Student: The target is the MftR C-terminal domain-containing protein from Rhizobium tropici.

Target sequence: MLTDAVRKASDESTPLVAARNAVLRVCNAIPSSEMIELDRLMRTSPSVQARKQVFYVQQEDEIYTALRERWPEPERSMALRTVAMLAVGAMRIAGDIFTQENGERPLAELLENIFRSVASEIR

Starting minibinder: SSDGDDDAADARRLPVLRRAMRRLRRLIRRLVRRAESGKNAPELYYIVGFAEEVLDIYEDEARALM

Tutor: All the structures and binding outcomes we discuss are computed, not measured.

Student: What does R23M+P42A+F50Y do?

Tutor: Predicted affinity is lower than for the starting design. In the binder's first helix, Met23 rests on target Leu41 as arginine did. In its second, Tyr50 keeps phenylalanine's contacts with target Met42 and Phe55, while Ala42 loses proline's backbone hydrogen bond to target Met1. That loss or the added hydroxyl in a greasy spot may be costly, but the effects can't be separated.

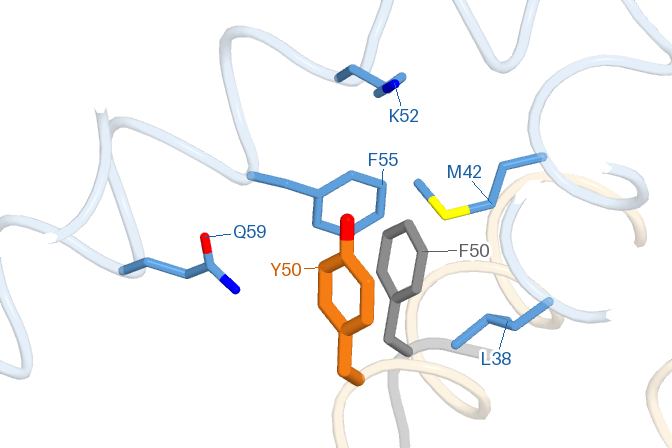
F50Y near target Leu38, Met42 and Phe55, with the old side chain gray, the new one orange and target residues blue. Each close-up shows one of several predicted models, with close polar atoms joined by dashes; the discussion ignores those that don't recur across predictions.

Student: And A20S+R30Q+E61I?

Tutor: This mutant scores below the start, still the running best. Binder Ser20, like alanine, only grazes the target. Neutral Gln30 gives up arginine's salt bridges to target Glu34 and Glu37, and Ile61 touches target Ser47 but cannot make glutamate's hydrogen bonds to it and Ser45. Losing these polar links is a plausible cause.

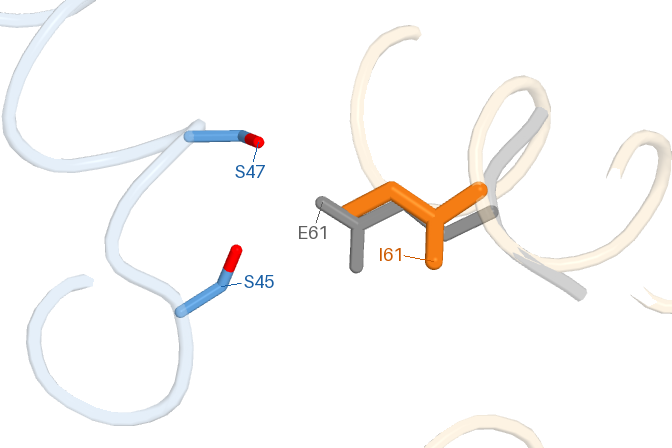
E61I beside target Ser45 and Ser47.

Student: What about I47L alone?

Tutor: The score is about level, so isoleucine stays. In the binder's second helix, Ile47 lies against target Val26 and Ile30, whereas leucine meets Ile30, Met35 and Leu38. It seems to trade one set of hydrophobic neighbors for a comparable one.

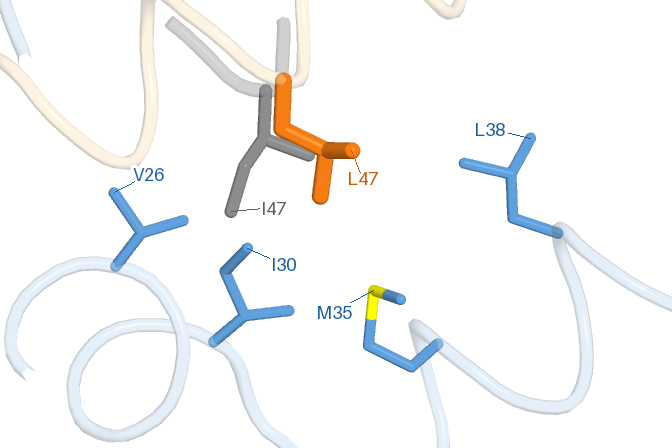
I47L among target Val26, Ile30, Met35 and Leu38.

Student: How does L24E+L27M+L44F fare?

Tutor: It is predicted to weaken binding greatly. No reliable bound arrangement emerges, so the new contacts are unknown. Originally, binder Leu24 sits on target Leu41, Leu27 on target Glu34 and Leu38, and Leu44 on target Ala29. A charge against Leu41 is a reasonable suspect, though unproven.

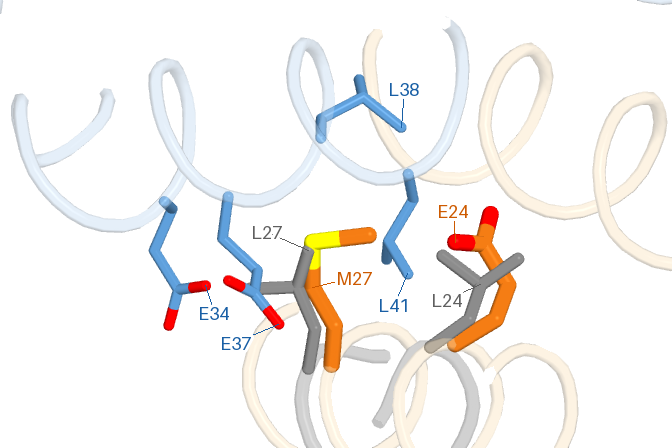
L27M and L24E with target Glu34, Glu37, Leu38 and Leu41.

Student: And L31F+A51P+Y58R?

Tutor: It is far inferior by the score, and again its placement is too uncertain to interpret. In the running best, binder Leu31 contacts target Ile30, and Ala51 brushes target Leu38. Binder Tyr58 lies on target Ser45 and Val48 and hydrogen-bonds to the backbone of Leu41 and Met42. Proline at 51 could disrupt the second helix, and arginine at 58 puts a charge where a ring fitted.

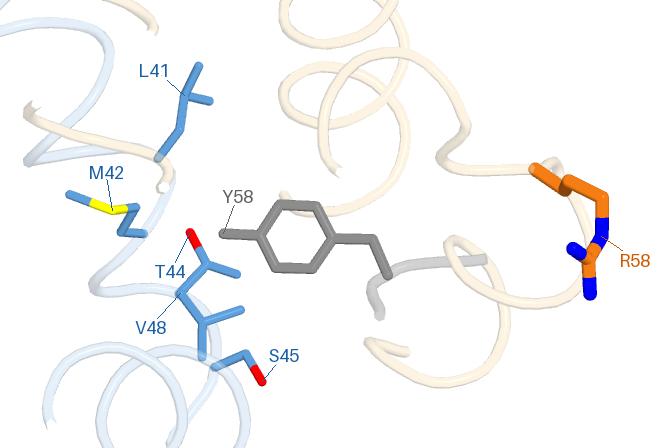
Y58R, overlaid on the earlier design's pose, with target Leu41, Met42, Ser45 and Val48.

Student: What happens with L44E?

Tutor: Predicted affinity is essentially unchanged, and leucine is retained. Binder Glu44, early in the second helix, touches target Ala29 as leucine did, although binder Asn40 and Glu43 lose their contacts there. The position is probably exposed enough to tolerate a charge.

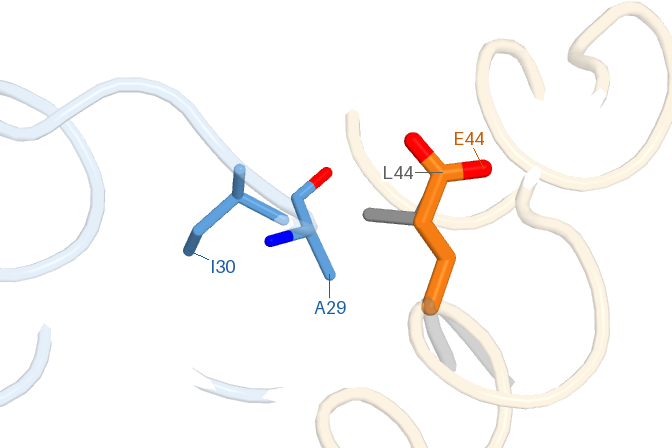
L44E next to target Ala29 and Ile30.

Student: What about A20G+N40P+A51W?

Tutor: The combination is predicted to diminish binding. Binder Trp51 reaches target Ile30, Met35, Leu38 and Met42, far more than alanine did, but the binder shifts and its Arg23 and Leu24 leave target Leu41. Gly20 hardly touches the target, and Pro40, in the loop, loses asparagine's contact with target Ala29. The bulky ring may displace the binder, though glycine and proline could also disturb its shape.

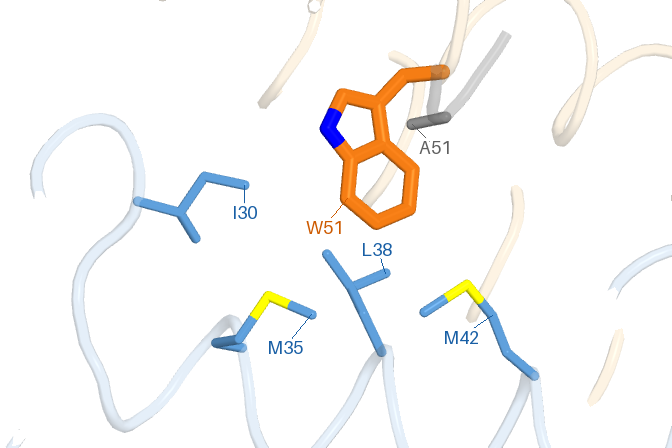
A51W with target Ile30, Met35, Leu38 and Met42.

Student: And A20V?

Tutor: Predicted affinity is higher, making this the running best. Alanine, in the binder's first helix, only skims target Leu41 and Thr44, while valine settles against Leu41. Its larger nonpolar side chain probably fills a gap that serine and glycine also leave open. Elsewhere, binder Phe50 gains contact with target Lys52, and binder Pro42 loses its backbone hydrogen bond.

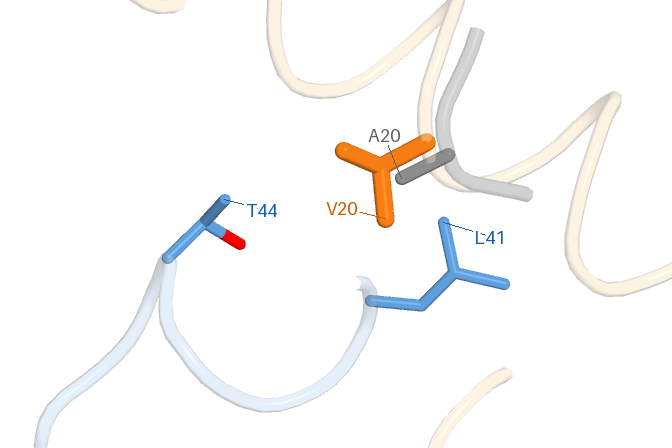
A20V beside target Leu41 and Thr44.

Student: With Val20 carried forward, what does L24Q+P42S+E43M do?

Tutor: It scores far below the running best. Polar Gln24 on the binder loses leucine's close fit to target Leu41, and Ser42 gives up proline's faint touch on target Met1. Binder Met43 still meets target Met1, Val26 and Ala29 but cannot form glutamate's salt bridge with Arg25. The changes at 24 and 43 look the likeliest causes.

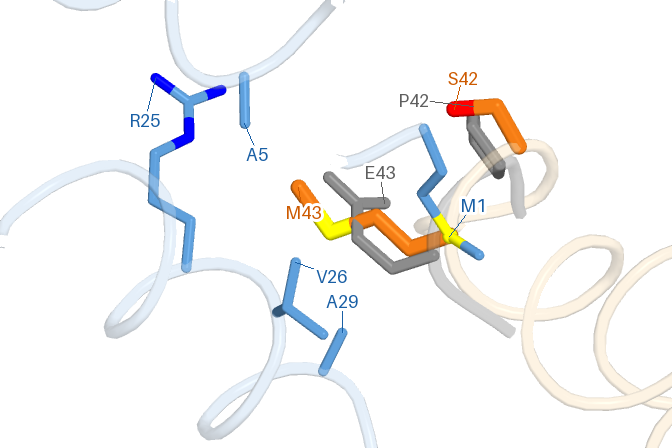
E43M and P42S near target Met1, Arg25, Val26 and Ala29.

Student: How about Y58F?

Tutor: This substitution is predicted to strengthen binding and joins the running best. The binder's ring, late in the second helix, stays on target Leu41, Ser45 and Val48, losing the Thr44 contact and the hydrogen bond to Leu41's backbone. Binder Ile57 also gains contact with target Ser47. Perhaps that hydrogen bond never repaid the cost of taking the hydroxyl out of water.

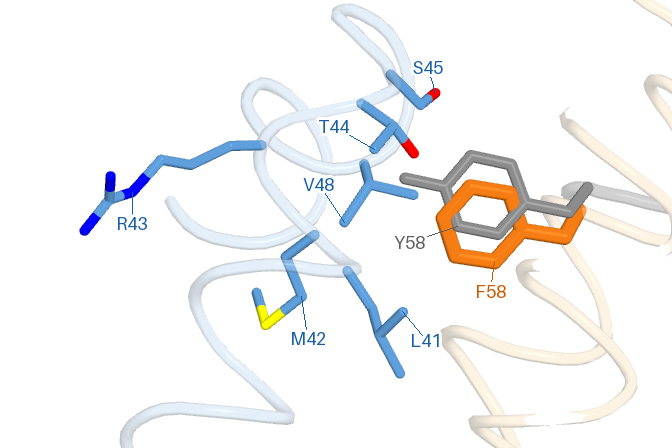
Y58F with target Leu41, Thr44, Ser45 and Val48.

Student: What does E43F+F50I+E53W give?

Tutor: Predicted affinity is much lower. Binder Phe43 and Trp53 still touch target Arg25 and Arg51, respectively, but the glutamates' salt bridges to them are gone. Binder Ile50 keeps only target Phe55, where phenylalanine also reached Leu38 and Met42. The new aromatic contacts apparently cannot make up for these combined losses.

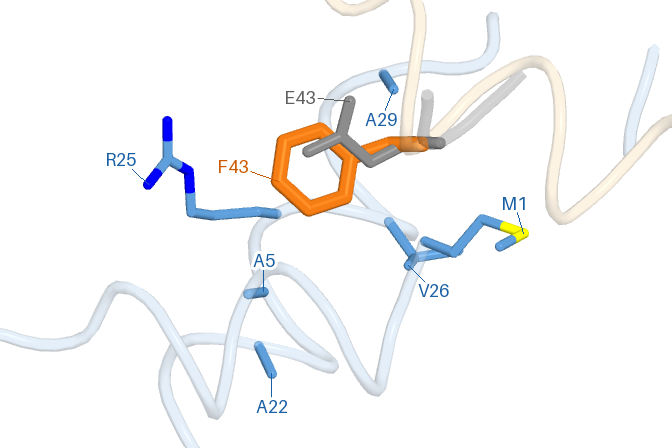
E43F near target Ala5, Arg25, Val26 and Ala29.

Student: And R23N+F50V+E53W?

Tutor: It is inferior by the score. Binder Asn23 loses arginine's salt bridge to target Glu37 and most of its contact with Leu41. Val50 falls short of target Leu38 and Met42, and Trp53 again lies on target Arg51 and Phe55 without a charge pair. The drop is smaller than the previous one, which hints that keeping binder Glu43 helps, although other positions differ too.

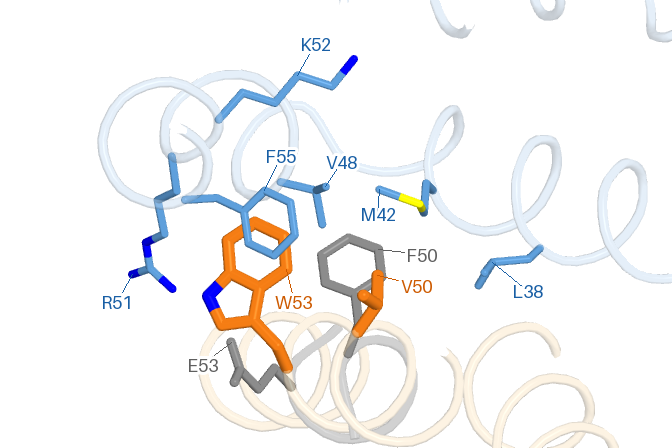
F50V and E53W with target Leu38, Met42, Arg51 and Phe55.

Student: What about D60E?

Tutor: It makes no real difference to the score, so aspartate remains. Neither side chain, late in the binder's second helix, holds a lasting contact with the target, and the charge is the same.

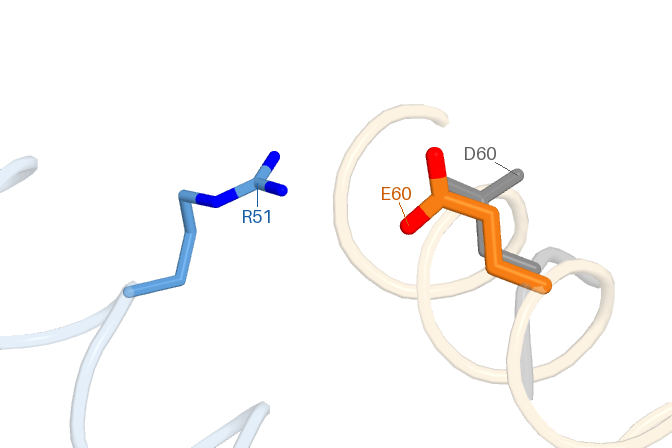
D60E with target Arg51.

Student: How does L24F+F50L+F58Y compare?

Tutor: It is predicted to diminish binding sharply. Binder Phe24 extends leucine's contact with target Leu41 to Leu38 and Met42, while Leu50 lets go of those two and only brushes target Phe55 and Gln59. Binder Tyr58 regains its hydrogen bond to target Leu41's backbone, but tyrosine already scored below phenylalanine here. The weaker packing at 50 probably adds to that cost.

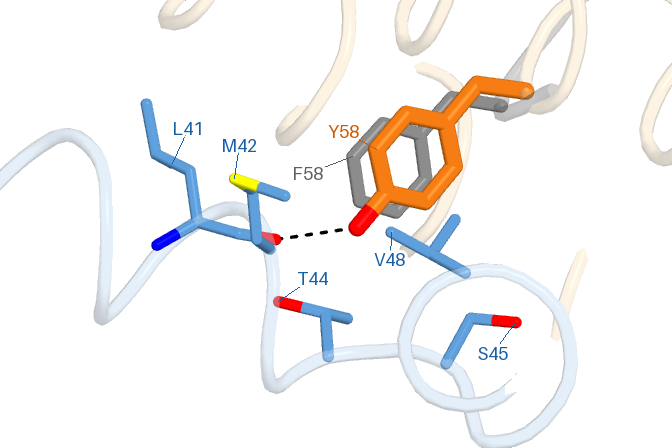
F58Y with target Leu41, Met42, Ser45 and Val48.

Student: And P15A+P42D+I57T?

Tutor: This mutant is superior by the score and becomes the running best. The contacts don't explain why. Binder position 15 stays off the target, Asp42 grazes target Met1 as proline did, and Thr57 keeps target Ser47 and Val48 while losing isoleucine's contact with Arg51. Removing proline from within the first helix may steady it, but no substitution can be credited individually.

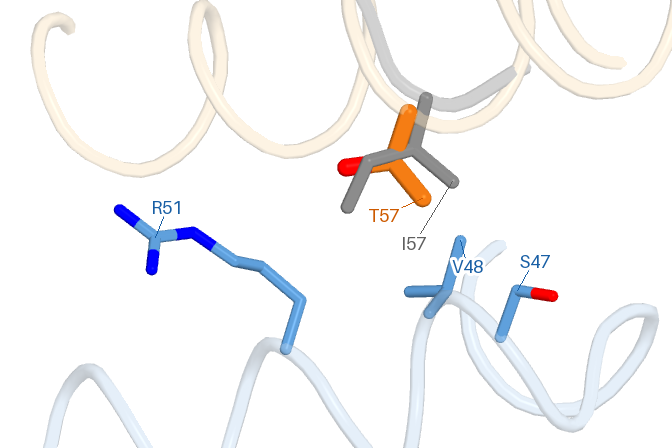
I57T beside target Ser47, Val48 and Arg51.

Student: What does E53N do?

Tutor: It is predicted to weaken binding, so glutamate stays. In the binder's second helix, Glu53 forms a salt bridge with target Arg51, whereas the shorter, neutral asparagine offers only a hydrogen bond. As this is a lone substitution, it is good evidence that the charge pair matters in the predictions.

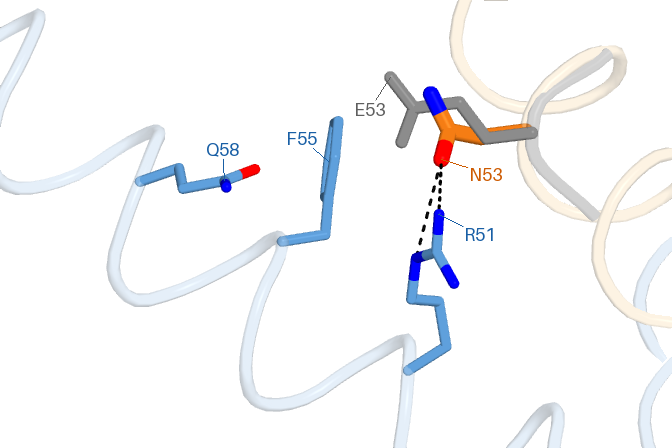
E53N near target Arg51, Phe55 and Gln58.

Student: Which design is best overall?

Tutor: The one carrying P15A+A20V+P42D+I57T+Y58F. It scores far above the start, and its interface is predicted with confidence.

Final sequence: SSDGDDDAADARRLAVLRRVMRRLRRLIRRLVRRAESGKNADELYYIVGFAEEVLDTFEDEARALM

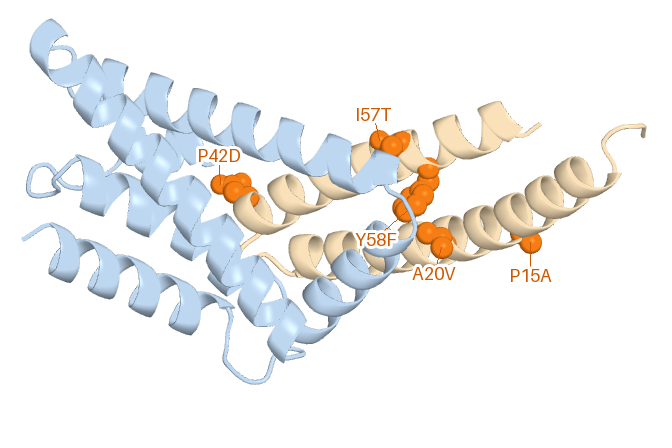
The final complex, with the target pale blue, the binder pale orange and side chains that differ from the start as orange spheres.

Student: So what does this target want from a binder?

Tutor: The predictions favor a nonpolar center. Binder Val20, Leu24 and Phe58 gather around target Leu41, and single substitutions support valine over alanine at 20 and phenylalanine over tyrosine at 58. Binder Phe50 spans target Leu38, Met42 and Phe55, with Leu27, Ile47 and Val54 filling in nearby. Leucine also serves at 47.

Around that center they favor complementary charges: binder Glu53 with target Arg51, Glu43 with target Arg25, Arg23 with target Glu37 and Arg30 with target Glu34. Only the first pair is probed alone. Binder Glu61 adds a hydrogen bond to target Ser45, while positions 44 and 60 accept glutamate.

They argue against removing those salt bridges, shrinking Phe50, replacing Leu24, or putting proline or tryptophan at 51, though most of these warnings come from combined substitutions.